Side-chain changes in a minibinder against ribosomal silencing factor RsfS

The target was ribosomal silencing factor RsfS from Gammaproteobacteria.

Target sequence: MLPDQLQHFVADKADDMKAADIVTLDVRNKSSITDFMVLCTGNSKRHVSSIAEHVADEALAANVRSLGMEGQNEGEWVVLDLGDVMLHVMQDDQRQLYELEKLWN

Starting binder sequence: MSTMLERVQNIIAFLRRALRRARSRSISSRIAAFMIEILRAFFQQFKNDLEEKIHENKEEVDPEEIEEISKLFEEIQELLDEIEDIIRER

All structures and outcomes described here were predicted computationally, and none was tested by experiment.

The first design carried I31T in the binder's second helix, where Ile31 lay against target Gly68, Met69, Glu70, Val79 and Asp81. Computed binding went down, and the starting design was retained. The altered binder could not be placed on the target with confidence, so its contacts were uncertain. Threonine is smaller and more polar than isoleucine and probably filled this site less well.

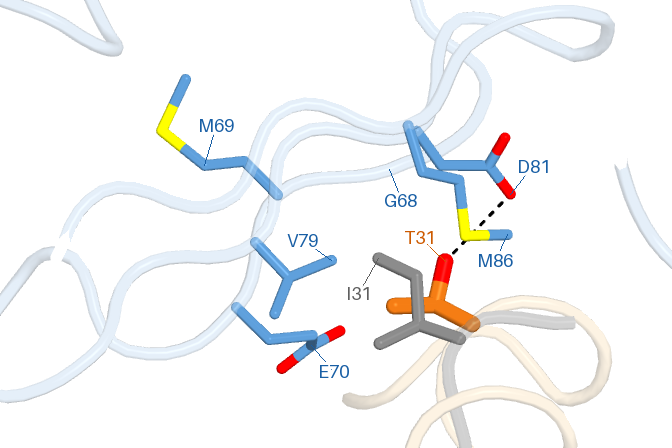
I31T near target Gly68, Met69, Glu70 and Val79, with the old side chain gray, the new one orange and target residues blue. The close-ups each come from a single predicted structure, whose polar contacts are dashed; only those that persist from model to model count as bonds in the text.

In the first helix, R7H replaced an arginine that touched target Leu97 and hydrogen-bonded to its backbone. Predicted binding was about the same, and the change was not kept. Histidine preserved the packing without the hydrogen bond, suggesting that this bond contributed little.

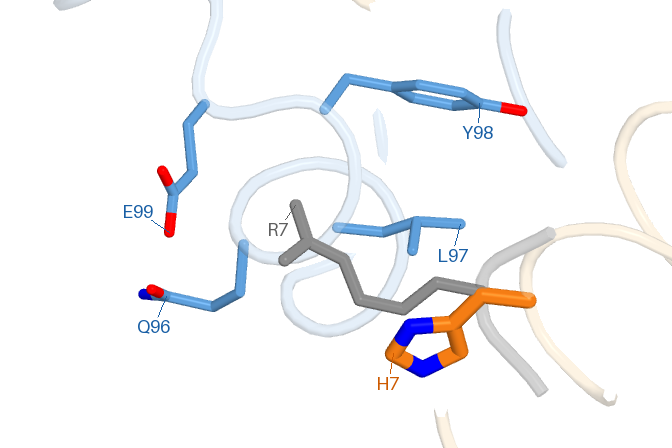
R7H beside target Leu97, Tyr98 and Glu99.

F34H altered a second-helix phenylalanine surrounded by target Ser31, Ile33, Thr34, Met37, Met86, His88 and Trp104. This design was predicted to bind more tightly and became the best design so far. Histidine still packed against target Ile33, Met37, Met86 and His88, and added a hydrogen bond to His88. Nearby, binder Ala33 reached target Ile33 and binder Glu37 gained hydrogen bonds to target Ser32, although binder Arg17 lost its salt bridge to target Glu76. A compact polar ring may have suited this partly polar pocket better.

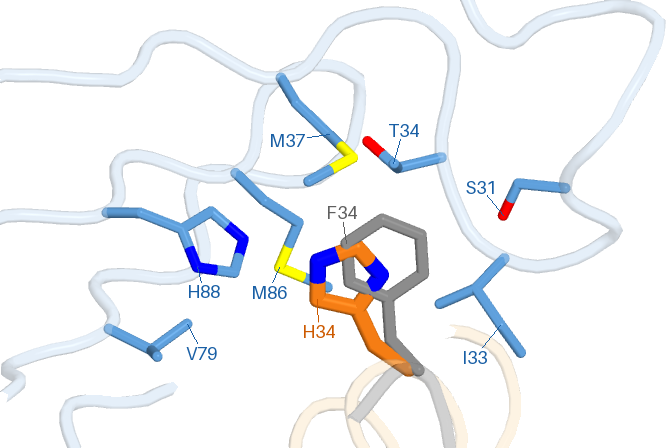
F34H among target Ile33, Met37, Met86 and His88.

L39F enlarged a second-helix leucine that rested on target Tyr98. The change was predicted to improve binding and was carried forward. Phenylalanine touched both Trp77 and Tyr98 of the target, while binder Ile38 and Ala41 gained contact with target Leu103, the former giving up target Trp104. The larger ring probably spanned the aromatic patch more fully.

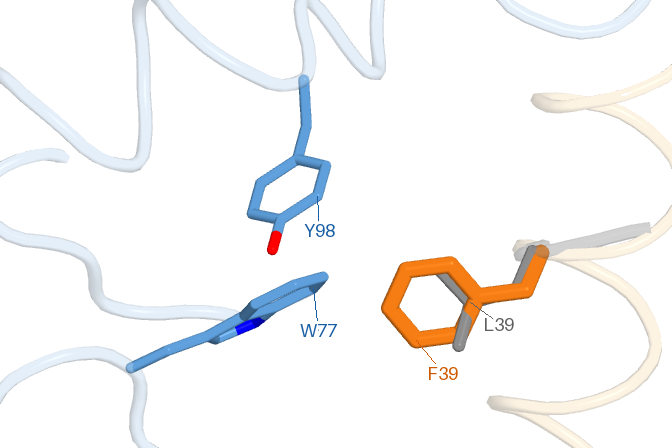
L39F with target Trp77 and Tyr98.

A33W/E37L/I38M changed the second helix, where Ala33 touched target Ile33, Glu37 hydrogen-bonded to target Ser31 and Ser32, and Ile38 met target Met37 and Leu103. The design underperformed the best design so far in silico and was dropped. The tryptophan stayed on target Ile33 and the methionine extended its reach to target Trp77, His88 and Leu100, but the leucine only grazed the surface. Loss of the serine hydrogen bonds or crowding may have contributed, though no single change could be blamed.

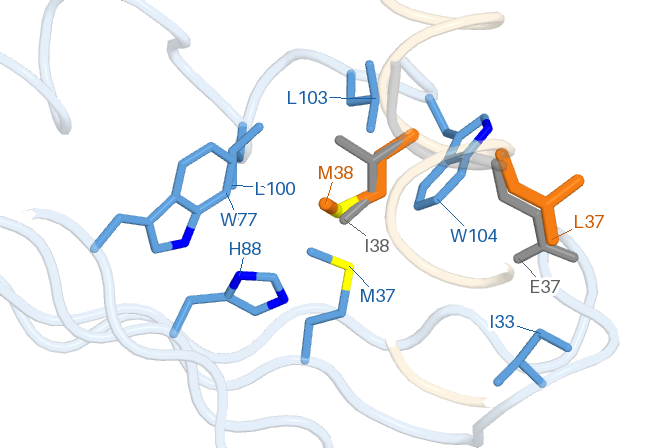
I38M and E37L near target Ile33, Met37, Trp77 and Leu103.

Next came I27H/H34Y/E37T. Binder Ile27, in the loop between the first two helices, had contacted target Glu70; His34 had hydrogen-bonded to target His88, and Glu37 to target Ser31 and Ser32. The combination was predicted to impair binding and was discarded. The new histidine kept the Glu70 contact and the tyrosine still bonded to His88, whereas the threonine made no lasting contact and binder Ala33 left target Ile33. A looser hold on the target's serine-bearing loop was a plausible cause, but the changes were not tested separately.

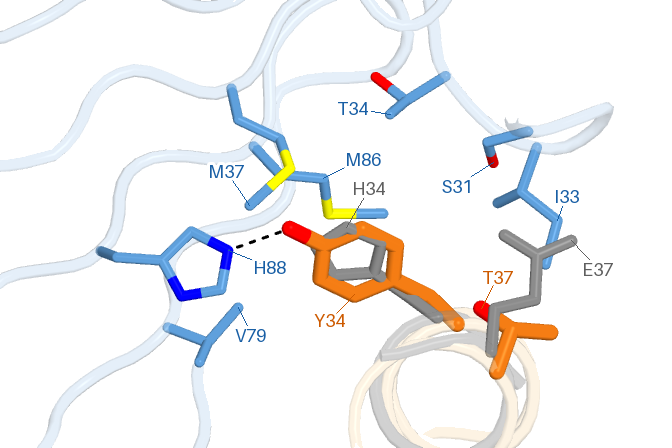
H34Y and E37T near target Ser31, Ile33, Met37 and His88.

R30F replaced a second-helix arginine that formed a salt bridge with target Asp81, hydrogen-bonded to the backbone of target Ile33 and Gly83, and lay against target Leu67. Computed binding went down sharply, so Arg30 stayed. Phenylalanine merely brushed target Ile33, Asp81 and Met86. It offers neither a positive charge nor side-chain hydrogen-bond donors, which probably accounted for the large loss.

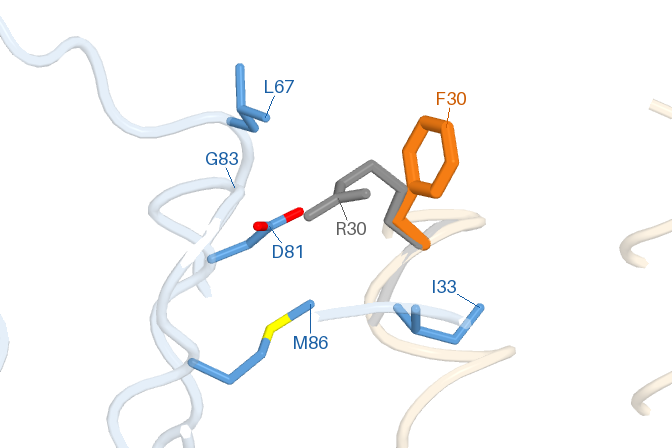
R30F with target Ile33, Leu67, Asp81 and Gly83.

E6R/R17K/R90Q involved two first-helix residues and the binder's C-terminal residue, none in steady contact with the target. The design outperformed the best design so far in silico, and all three changes were adopted. The new residues made no steady contacts either, so the interface did not explain the gain.

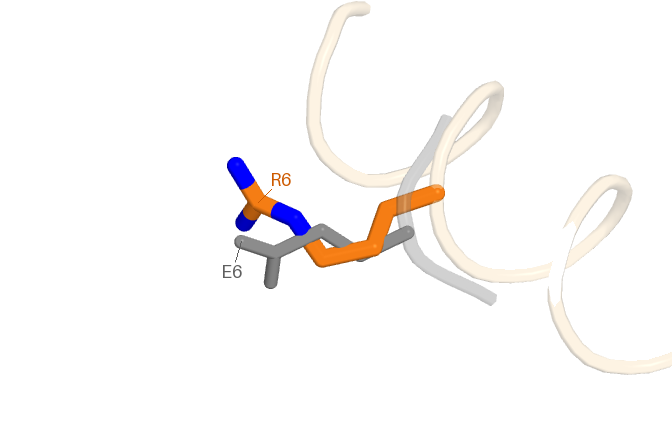
E6R, with no target residue close enough to be drawn.

S26H changed a binder loop serine that only skimmed target Glu70. Computed binding was essentially unchanged, and serine was retained. Histidine touched Glu70 just as lightly, consistent with a position on the rim of the interface.

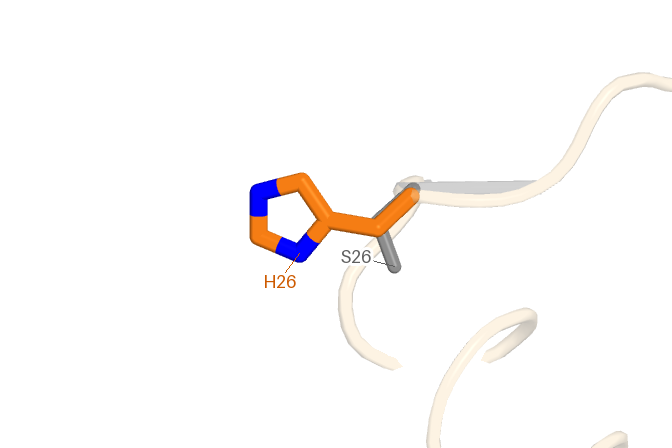
S26H, with no target residue within drawing range.

A33I added bulk where binder Ala33 met target Ile33. The design performed about as well in silico and was not taken further. The new isoleucine lost that contact and barely reached target Ser32, so its extra carbons apparently found no useful packing.

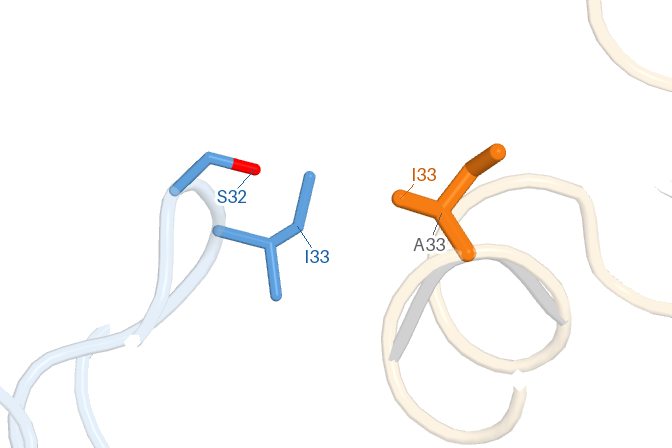
A33I beside target Ser32 and Ile33.

S26T revisited the binder loop serine at the edge of target Glu70. No clear shift in predicted binding followed, and Ser26 stayed. Threonine also made only marginal contact, again suggesting that little depended on this side chain.

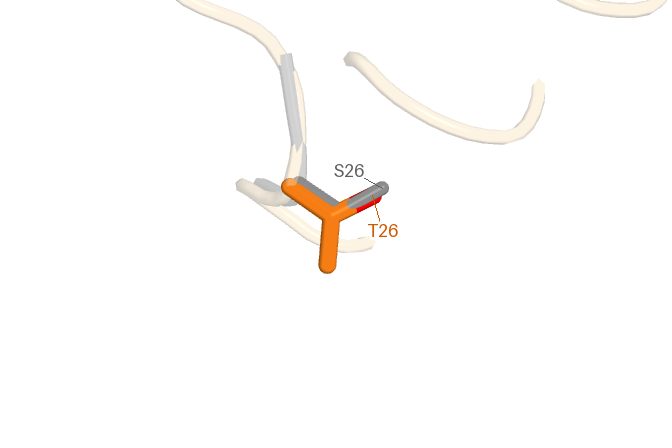
S26T, with no target residue near enough to show.

In the second helix, M35L replaced a methionine lying against target Trp77. Computed binding held level, and the change was set aside. Leucine packed against the same tryptophan, so either hydrophobic side chain seemed adequate, even though binder Arg30 and His34 lost packing against target Asp81 and His88, respectively.

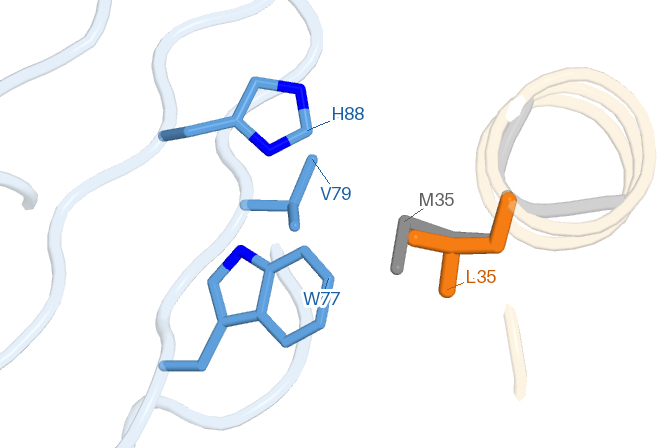
M35L with target Trp77, Val79 and His88.

K17R restored the binder's original arginine in place of a lysine with no stable target contact. Predicted binding was similar, and Lys17 remained. Arginine formed no stable contact either. This reversal suggested that R17K had contributed little to the gain from E6R/R17K/R90Q.

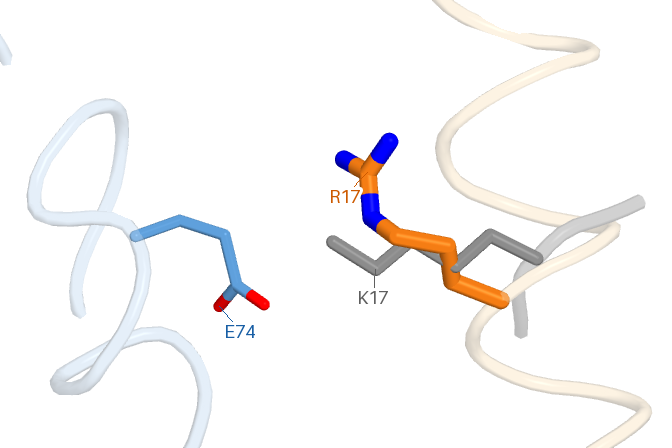
K17R near target Glu74.

E37F removed the binder glutamate that hydrogen-bonded to target Ser31 and Ser32. In silico, the design roughly matched the best design so far and did not replace it. Phenylalanine packed against target Lys30, Ser31 and Trp104, while binder Ile38 lost touch with target Leu103. The new packing may have offset the missing hydrogen bonds, which were evidently not indispensable.

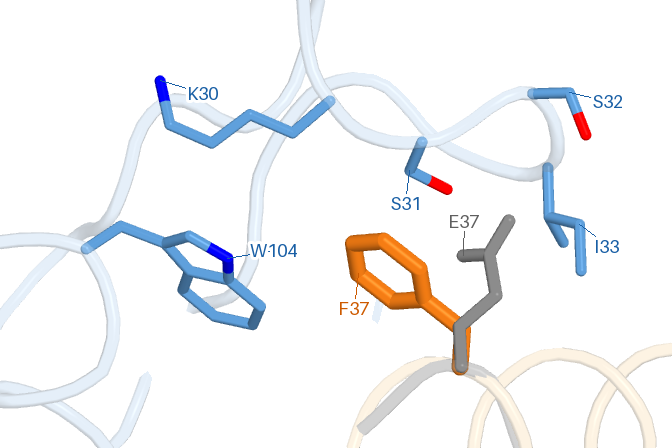
E37F among target Lys30, Ser31, Ser32 and Trp104.

I11S put a small polar residue in the first helix, where Ile11 had rested against target Tyr98. Computed binding went up markedly, making this the best design so far. Ser11 hydrogen-bonded to Tyr98 through both its side chain and its backbone, and neighbouring binder Asn10 gained hydrogen bonds to target Gln94 and Tyr98. The smaller side chain probably let the tyrosine's hydroxyl approach the helix and find polar partners.

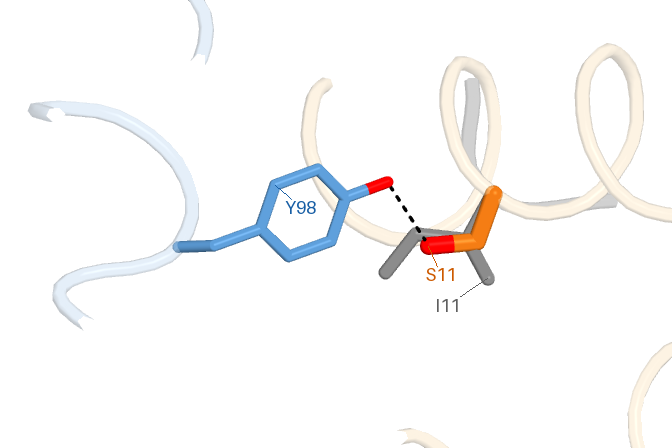
I11S beside target Tyr98.

F39Y added a hydroxyl to the binder ring that contacted target Trp77 and Tyr98. The change had little predicted effect on binding, and Phe39 was kept. The new tyrosine touched only Tyr98. Binder Phe14 also lost contact with target Trp77, and binder Asn10 traded its bond to target Gln94 for packing against Tyr98. These shifts apparently cost little overall.

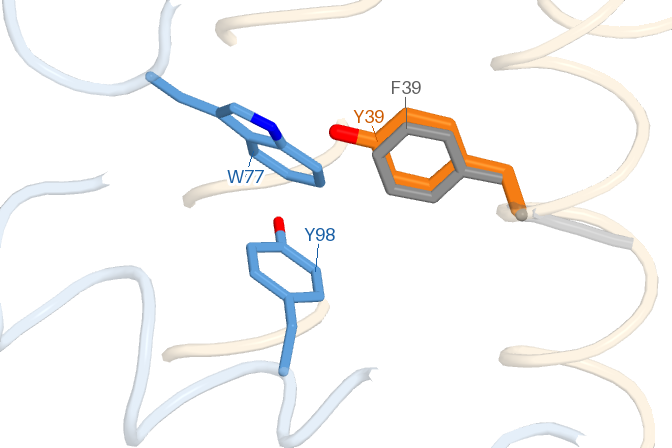
F39Y with target Trp77 and Tyr98.

R6Q/R30D/E37I changed binder Arg6, which by then lay against target Leu97, along with Arg30, the partner of target Asp81, and Glu37, the partner of target Ser31 and Ser32. The design was predicted to bind more weakly and was rejected. Glutamine scarcely touched Leu97, and the new isoleucine packed against target Ile33 without the serine bonds. Aspartate lost the arginine's interactions and placed a negative charge near Asp81. That mismatch was a likely contributor, given the result of R30F, but it was not isolated.

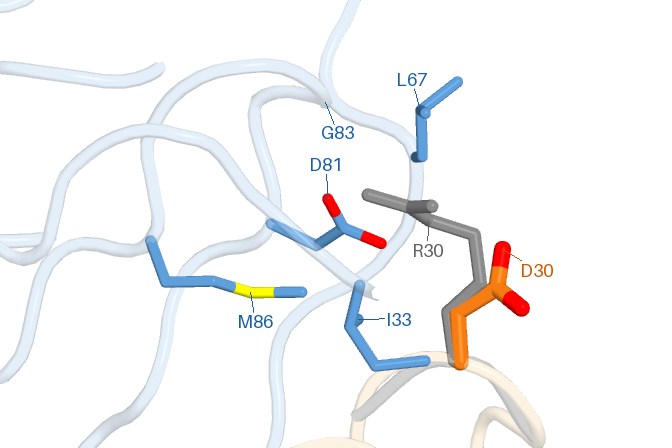
R30D near target Ile33, Leu67, Asp81 and Gly83.

S11M replaced the binder serine whose side chain and backbone bonded to target Tyr98. Computed binding went down, and Ser11 was retained. Methionine kept only the backbone bond, and binder Asn10 lost its bond to target Gln94. Since the latter had also vanished with F39Y at no clear cost, the missing hydroxyl or added bulk was the likelier cause.

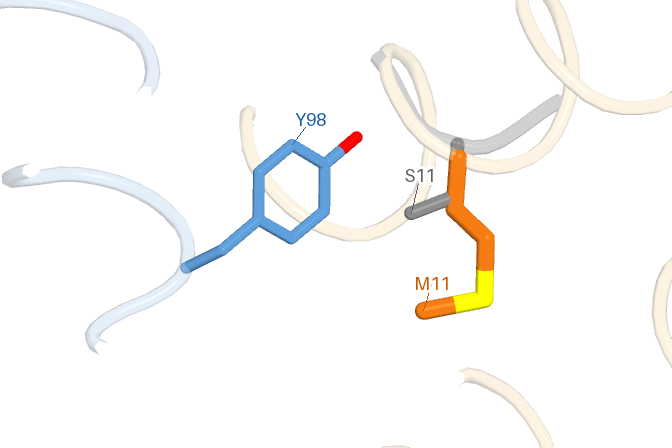
S11M beside target Tyr98.

The best design overall carried E6R/I11S/R17K/F34H/L39F/R90Q. It had a confidently modelled interface and was predicted to bind far more tightly than the starting design.

Final binder sequence: MSTMLRRVQNSIAFLRKALRRARSRSISSRIAAHMIEIFRAFFQQFKNDLEEKIHENKEEVDPEEIEEISKLFEEIQELLDEIEDIIREQ

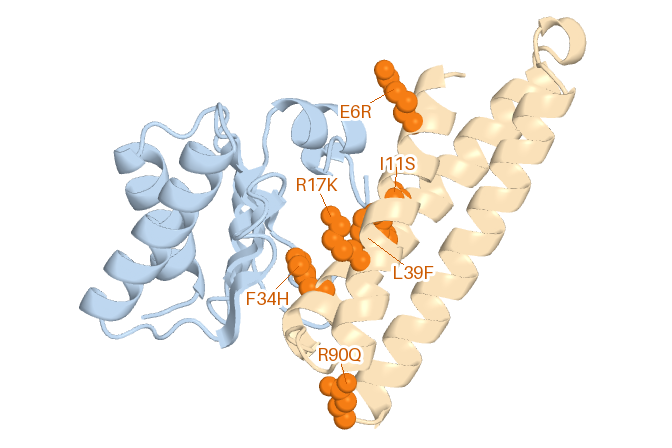
The final complex, with the target pale blue, the binder pale orange and side chains that differ from the start as orange spheres.

Taken together, the predictions favored a second helix with arginine at position 30, facing target Asp81 and nearby backbone groups, and hydrophobic isoleucine at 31, against target Gly68 to Glu70 and Val79. At binder position 34 they preferred histidine, a compact ring able to hydrogen-bond to target His88. At 39 they preferred an aromatic ring beside target Trp77 and Tyr98, with tyrosine about as good as phenylalanine. In the first helix they strongly favored a small hydroxyl-bearing residue, serine, at position 11, where it joined binder Asn10 in bonding to target Tyr98.

Binder positions 7, 17, 26, 33 and 35 tolerated the single changes tried, and position 37 accepted either a hydrogen-bonding glutamate or a well-packed phenylalanine. Leucine, threonine and isoleucine at 37 appeared only in combinations that underperformed in silico, so their own effects remained unresolved. The predictions argued most clearly against removing the arginine at 30, placing a smaller polar residue at 31, or putting a bulky hydrophobic side chain at 11.